Scientist: The target is NADH dehydrogenase [ubiquinone] 1 alpha subcomplex subunit 2: MAASVVRGIGSNLAKNLREIRLHLCQTSPASQGARDFVEQHYVELKKANPTFPILIRECSGVQPKLWARSDFGKESSVALDNMNADQVAKVLETVVTS

The starting nanobody is: EVQLVESGGGVVQPGGSLRLSCAASGFTVSSNAMYWYRQAAGIERELIASIIIGDITAYVDSVKGRFTISRDNSENTMYLQMNSLRAEDTGLYYCAKDKEDTPYGSITDEDDLYWGQGTLVTVSS

Co-folded model of the target and the binder:
């Protein structure tokens, strides 16, 4: 699981992106996968990408979302409702490689 | 013009199966995040399943392991396979799409979605 995230993304966050933001609710069931992803993978991912901005924003009642900003000023978001940690990791990998 | 047309609803016994279809026009199903919602009488619509880019799927706990969302690009149609149906699954089932084209999904509000007309599923003995 941790090896999967590192292998798929590695140190490559900055290749196509300038910033990612992860919005989540601390308590809601819909955000459980986002919370688990942070708990399980954030430190390892940050160590692999030490200068890349990875922002975690925790607000009561907020929908879980991954926001990604790219070179052309384009910003996209992905709803993470009801995903587990592995699915959140797969979403991040998909966004990084597109 | 975006249109979503659900079909496949009906009456089924507990433990039975149904397959719902959502025929789409005005956009490409494979290029957009899409959703299934259900609404029981007197209750707000509930998001129950989603499918996004890469065919990544998500489900609420009450349907995990019983329902499967999928899509067929050649038919421009999304499906919901419902197995092991229970009385509490009775309701109107809607497919939905973000008003902005997005393969990732960005929904936070029902007003930001296009909706189908719904198809009725009744689970009774």
């Amino acid at each position: 699981m941790a090896a999967s995230v590192v292998r798929g993304i590695g140190s490559n966050l900055a290749k196509n992106l300038r910033e990612i933001r992860l919005h989540l609710c601390q308590t809601s069931p819909a955000s459980q996968g986002a919370r688990d992803f942070v708990e399980q993978h954030y430190v390892e991912l940050k160590k692999a990408n030490p200068t890349f901005p990875i922002l975690i924003r925790e607000c009561s009642g907020v929908q879980p979302k991954l926001w990604a900003r790219s070179d052309f000023g384009k910003e996209s978001s992905v709803a993470l409702d009801n995903m587990n940690a592995d699915q959140v990791a797969k979403v991040l990998e998909t966004v990084v490689t597109s | 013009e975006v249109q979503l047309v659900e079909s496949g609803g009906g009456v089924v016994q507990p433990g039975g199966s149904l397959r719902l279809s959502c025929a789409a026009s005005g956009f490409t199903v494979s290029s957009n995040a899409m959703y299934w919602y259900r609404q029981a009488a007197g209750i707000e619509r509930e998001l129950i399943a989603s499918i996004i880019i890469g065919d990544i799927t998500a489900y609420v706990d009450s349907v995990k392991g019983r329902f499967t969302i999928s899509r067929d690009n050649s038919e421009n149609t999304m499906y919901l396979q419902m197995n092991s149906l229970r009385a509490e699954d009775t309701g109107l089932y809607y497919c939905a799409k973000d008003k902005e084209d997005t393969p990732y999904g960005s929904i936070t509000d029902e007003d930001d979605l296009y909706w189908g007309q719904g198809t009725l599923v009744t689970v009774s003995s």

Where do they meet?

Colleague: All structures and outcomes here are computed, and none is measured. Numbering runs sequentially along each chain, without an antibody scheme. The binder's CDR2 loop covers target Asn82 and Met83 and a helix bearing Gln87, Lys90, Val91 and Thr94. CDR3 lies along the target's Ser76 to Ala79 strand, near its Gln63 and Lys65.

Scientist: What happens to binding with p.Ile56Leu + p.Thr57Asn in the nanobody?

Colleague: Predicted binding decreases. Binder Ile56 sits among target Met83, Gln87, Lys90 and Val91, while binder Thr57 makes a backbone hydrogen bond to that glutamine. Leucine is hydrophobic too, but branches differently and may fit less well. The design has no reliable pose to confirm that.

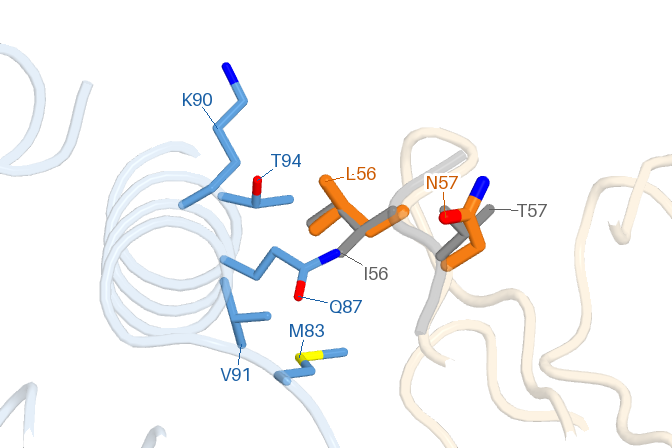
The p.Ile56Leu + p.Thr57Asn mutations near target Met83, Gln87 and Lys90, with old side chains gray, new ones orange and target residues blue. These views use one predicted model apiece and draw its polar contacts as dashes; the text counts only contacts that most of the models share.

Scientist: What's the verdict on p.Thr57His + p.Ala58Tyr + p.Thr108Tyr?

Colleague: Unfavorable: weaker predicted binding than the start, with uncertain placement. The binder's small Ala58 rests against target Asn82 and Met83, where a ring may lack room, though the other mutations could contribute.

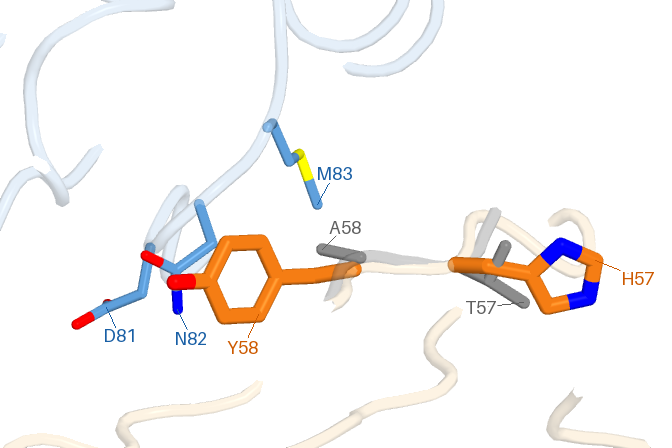
Binder p.Thr57His + p.Ala58Tyr overlaid on the earlier pose, beside target Asp81, Asn82 and Met83.

Scientist: Is p.Thr57Met + p.Ala58Met + p.Gly105Ile worse than the current lead?

Colleague: Yes, it's predicted to be worse, and its contacts are unresolved. Binder Gly105 hydrogen-bonds with target Ala79, backbone to backbone. Lacking a side chain, glycine permits a close approach that isoleucine might obstruct.

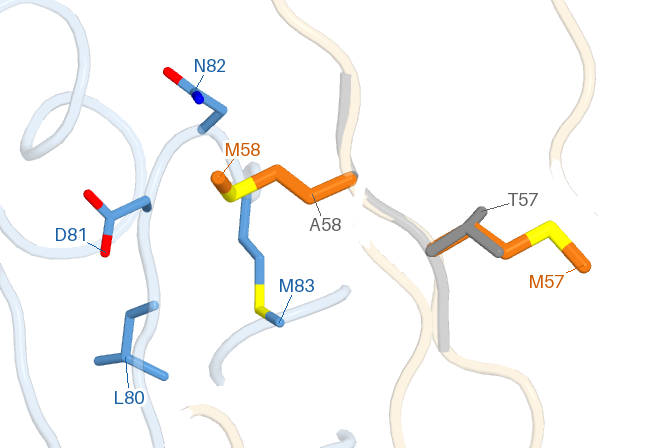
Binder p.Thr57Met + p.Ala58Met on the earlier pose, beside target Leu80 to Met83.

Scientist: Would p.Ile56Trp + p.Ala58Asp + p.Gly105Val hurt binding?

Colleague: Yes, it's predicted to hurt. No dependable pose emerges, but tryptophan could crowd the target helix, and aspartate would bring negative charge near target Asp81.

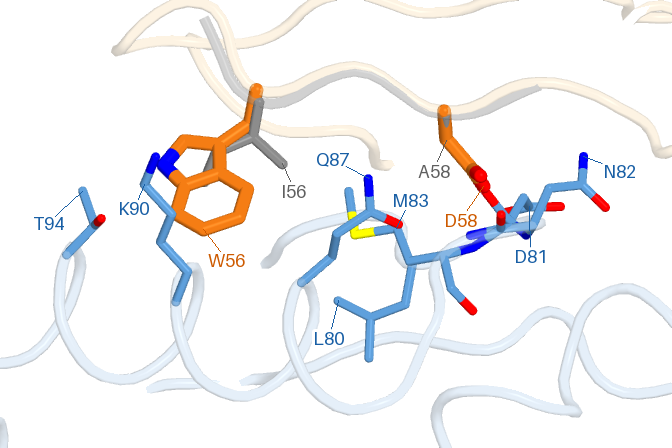
Binder p.Ile56Trp + p.Ala58Asp on the earlier pose, near target Asp81, Met83 and Lys90.

Scientist: What happens with p.Gly54Thr + p.Tyr59Arg + p.Gly105Ser?

Colleague: Expected binding decreases, so the start remains the current lead. Binder Gly54 and Tyr59 only graze target Lys90 and Asn82, respectively. Even serine might disturb the backbone pairing with target Ala79, but with placement uncertain, the cause stays open.

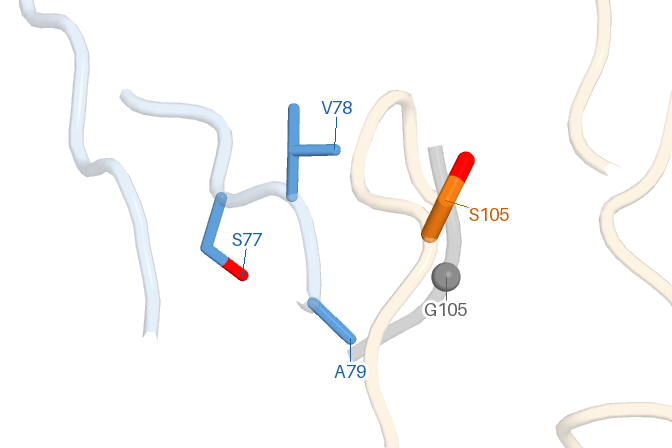
Binder p.Gly105Ser on the earlier pose, beside target Ser77 to Ala79.

Scientist: What's the verdict on p.Ile56Met + p.Thr108Asn?

Colleague: Favorable: much stronger predicted binding, making this the current lead. Binder Thr108 only brushes target Gln63 and Lys65, whereas Asn108 hydrogen-bonds to target Lys65 and Ser77. Its amide reaches farther and can both donate and accept hydrogen bonds, which plausibly suits this polar patch. Binder Met56 keeps target Met83, Gln87 and Lys90 but loses Val91.

Elsewhere, binder Leu47 gains contact with target Asp81, and binder Tyr104 with target Thr94, while binder Ile52 and Ile53 lose their packing. The mutations arrive together, so neither gets sole credit.

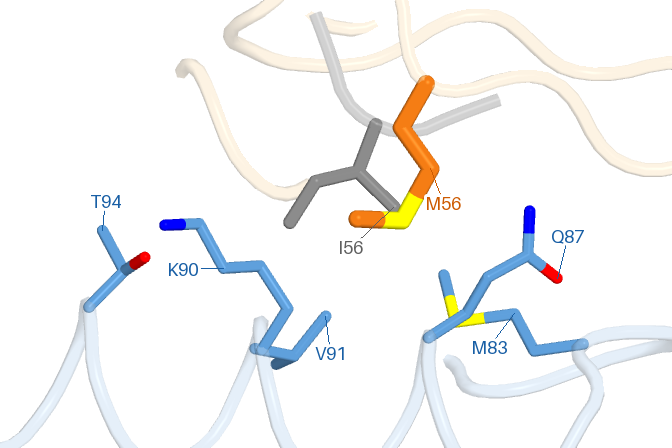
Binder p.Ile56Met among target Met83, Gln87, Lys90 and Val91.

Scientist: Is p.Gly105Met + p.Ser106Tyr worse than the current lead?

Colleague: Yes, far worse in the prediction, with no trustworthy pose. Binder Gly105 and Ser106 make backbone hydrogen bonds to target Ala79 and Lys65, respectively. Two bulky side chains may push the loop off the strand.

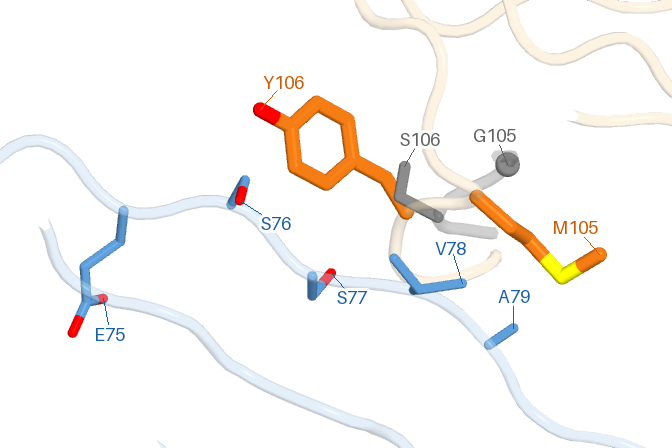
Binder p.Gly105Met + p.Ser106Tyr beside target Glu75 to Ala79.

Scientist: Would p.Ile53Leu + p.Met56Ile + p.Thr57Leu hurt?

Colleague: No, it's predicted to help, and it becomes the current lead, retaining binder Asn108. Binder Leu53 reaches target Val91 and Thr94, where Ile53 has no stable contact, and the restored binder Ile56 regains target Val91. Fuller hydrophobic coverage of the helix may explain the gain. Binder Leu57 keeps the backbone bond to target Gln87.

Binder Ile52 also recovers target Met83, and binder Asp55 forms a salt bridge with target Lys90. Binder Tyr104 trades target Thr94 and Val95 for Ser76.

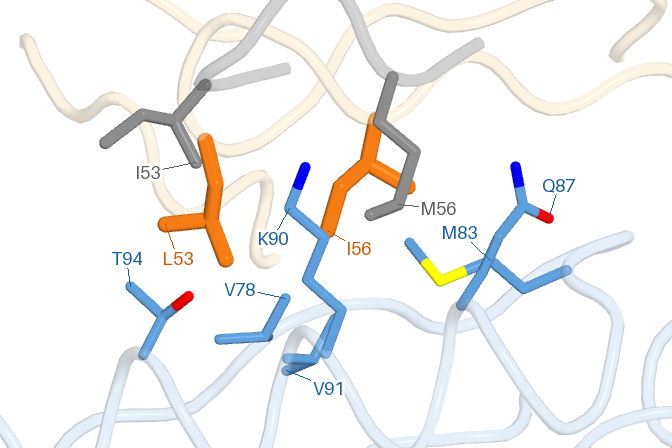
Binder p.Ile53Leu + p.Met56Ile near target Met83, Val91 and Thr94.

Scientist: What does p.Ala58Ile + p.Tyr104Leu + p.Gly105Met do to binding?

Colleague: Predicted binding falls sharply, and placement becomes unclear. Binder Tyr104 lies across target Ser76, Ser77 and Val78. Leucine may cover that strand less well, while the other mutations add bulk at close contacts.

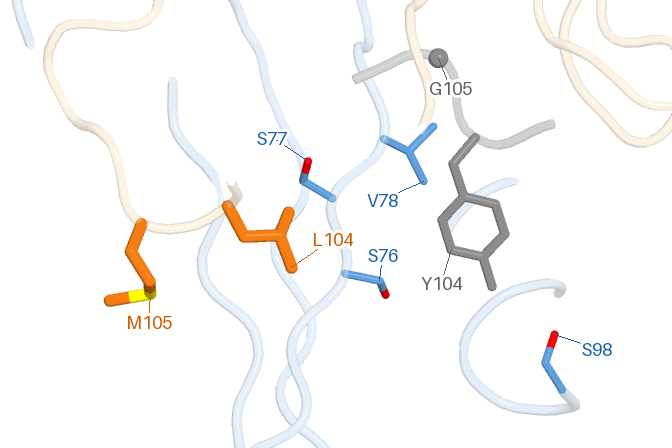
Binder p.Tyr104Leu + p.Gly105Met on the earlier pose, near target Ser76 to Val78.

Scientist: What's the verdict on p.Leu57Thr + p.Asn108Ser?

Colleague: Unfavorable: much weaker predicted binding. Binder Thr57 preserves the backbone bond to target Gln87, but binder Ser108 loses the bond to target Lys65, perhaps because serine is too short. The salt bridge also goes, as does packing of binder Leu47 on target Asp81 and binder Leu53 on target Val91. New CDR3 contacts with target Gln63, Asp81 and Val95 apparently don't compensate.

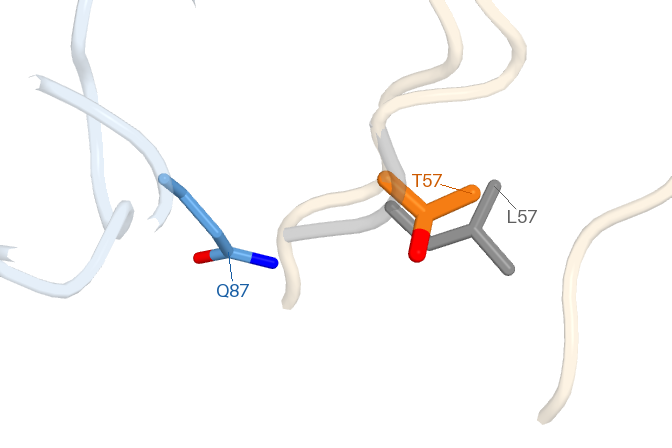
Binder p.Leu57Thr beside target Gln87.

Scientist: Is p.Ile52Leu + p.Ile56Phe + p.Tyr104Gln worse than the current lead?

Colleague: Yes, it's computed to be far worse, without a settled pose. Both binder isoleucines touch target Met83, where shape may matter as much as hydrophobicity. Glutamine also removes the ring lying on the target strand.

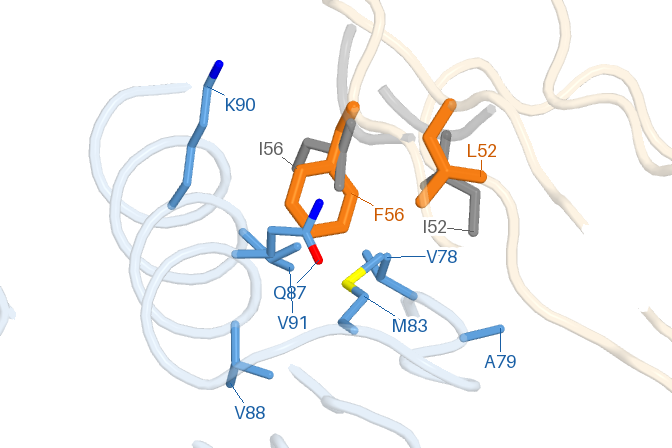
Binder p.Ile52Leu + p.Ile56Phe on the earlier pose, near target Met83, Gln87 and Val91.

Scientist: Would p.Ala58Ser + p.Gly105Val + p.Ser106Val hurt?

Colleague: Yes, it's predicted to hurt badly. Binder Ser106 now rests on target Ser77, next to the glycine's backbone pairing. Adjacent branched valines could distort that stretch, though their contacts can't be assigned.

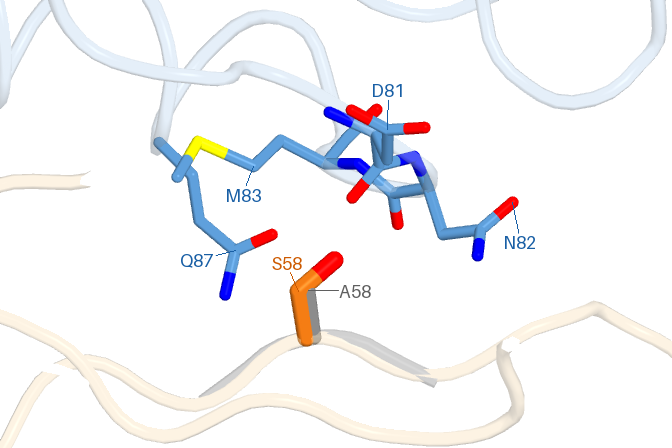
Binder p.Ala58Ser on the earlier pose, near target Asn82 and Met83.

Scientist: What happens with p.Ala58Ser + p.Tyr104Lys?

Colleague: Modelled binding drops steeply, leaving no credible pose even with binder Gly105 intact. Serine adds polarity beside target Met83, and lysine replaces a flat ring with a flexible, charged chain near target Val78. Either could be costly.

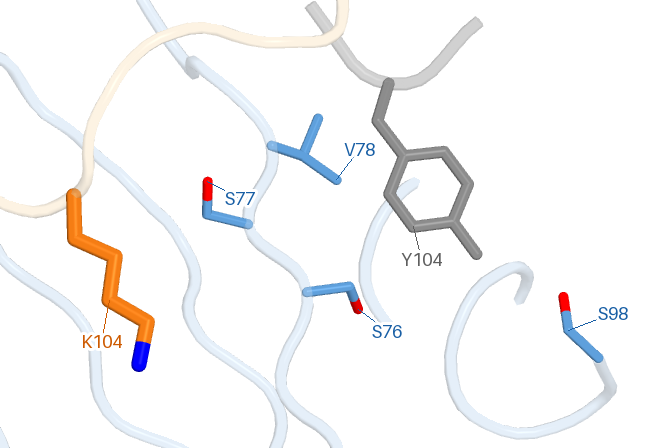
Binder p.Tyr104Lys on the earlier pose, near target Ser76 to Val78.

Scientist: What's the verdict on p.Tyr59His + p.Gly105Val?

Colleague: Unfavorable: far weaker predicted binding, with the interface unresolved. Binder Tyr59 hardly meets target Asn82, so disturbed pairing with target Ala79 seems the likelier cause, though that is an inference.

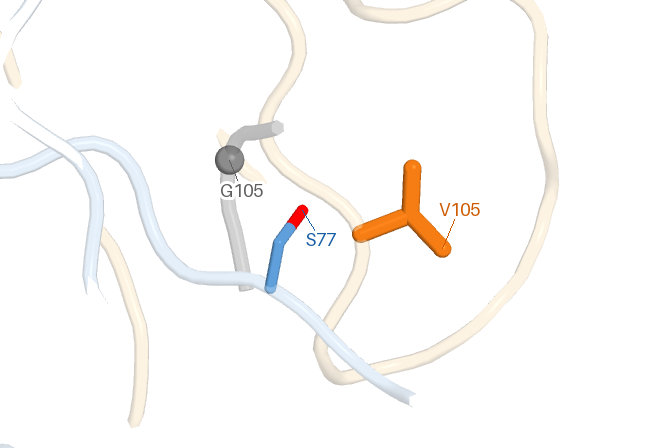
Binder p.Gly105Val on the earlier pose, beside target Ser77.

Scientist: Is p.Ile52Trp + p.Ile56Trp + p.Tyr104Glu worse than the current lead?

Colleague: Yes, it's expected to be much worse, and it can't be placed reliably. Two tryptophans may overfill the space around target Met83, while glutamate seems a poor partner for target Val78.

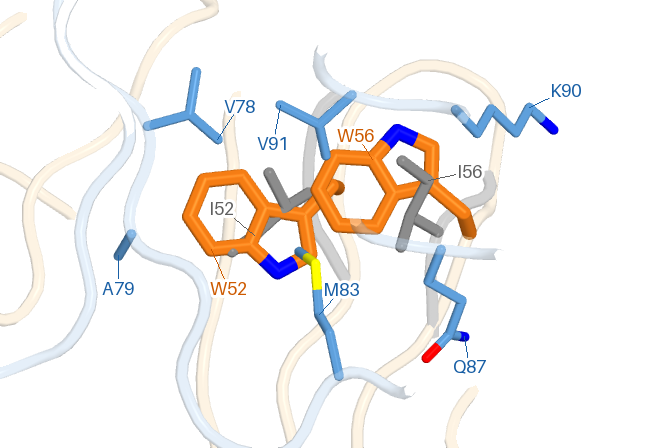
Binder p.Ile52Trp + p.Ile56Trp on the earlier pose, near target Val78, Met83 and Val91.

Scientist: Would p.Leu57Thr + p.Asn108Val hurt?

Colleague: Yes, it's predicted to hurt greatly, with no clear pose. Valine's side chain cannot replace asparagine's hydrogen bond to target Lys65. Both designs that remove binder Asn108 also remove its Leu57, however, so the effects can't be separated.

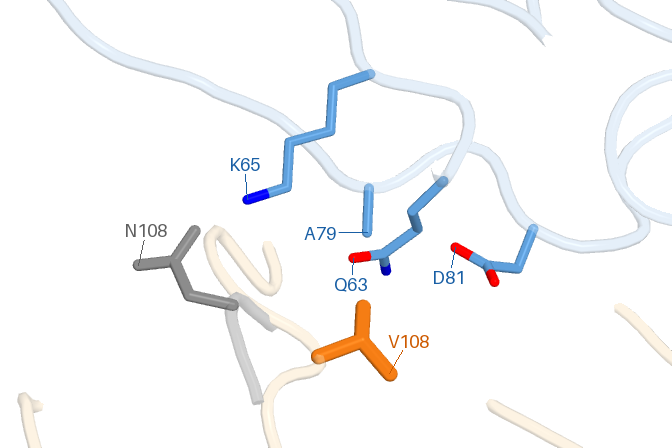
Binder p.Asn108Val on the earlier pose, near target Gln63 and Lys65.

Scientist: What happens with p.Ala58Phe + p.Tyr104His + p.Ile107Trp?

Colleague: Predicted binding decreases greatly, and the new contacts are uncertain. Phenylalanine may crowd target Asn82 and Met83, histidine offers the strand a smaller ring, and tryptophan could disturb binder Ile107's backbone bonds to target Gln63 and Lys65.

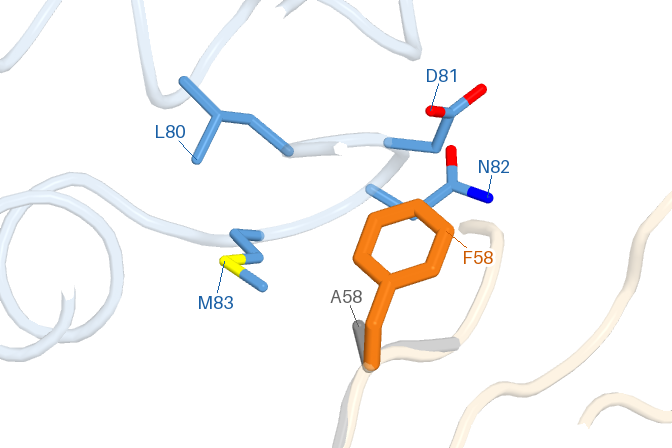
Binder p.Ala58Phe on the earlier pose, beside target Leu80 to Met83.

Scientist: Which design is best overall?

Colleague: The one carrying p.Ile53Leu + p.Thr57Leu + p.Thr108Asn relative to the start: EVQLVESGGGVVQPGGSLRLSCAASGFTVSSNAMYWYRQAAGIERELIASIILGDILAYVDSVKGRFTISRDNSENTMYLQMNSLRAEDTGLYYCAKDKEDTPYGSINDEDDLYWGQGTLVTVSS

Its predicted binding is far better than the start's, with moderate confidence in the interface.

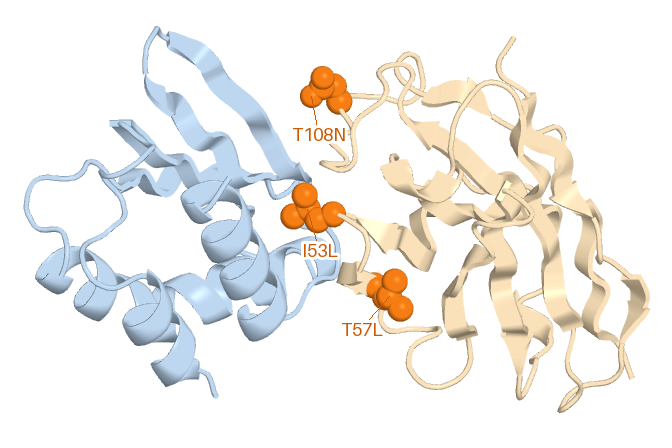
The final complex, with the target pale blue, the binder pale orange and side chains differing from the start as orange spheres.

Scientist: What does this target want from a binder?

Colleague: The predictions favor medium-sized aliphatic side chains, binder Ile52, Leu53 and Ile56, over target Met83 and the helix, with binder Asp55 pairing with target Lys90. Binder Leu57 belongs to the best combination, although its backbone contact doesn't explain a preference for leucine. Along the target strand, they favor the binder's aromatic Tyr104, backbone bonds from its Gly105 and Ile107, and its polar Asn108 reaching target Lys65.

They disfavor aromatic bulk at binder positions 52 and 56, enlarging Ala58 or Gly105, and replacing Tyr104. Every design changes several residues, so these are patterns across combinations, with no position's effect isolated.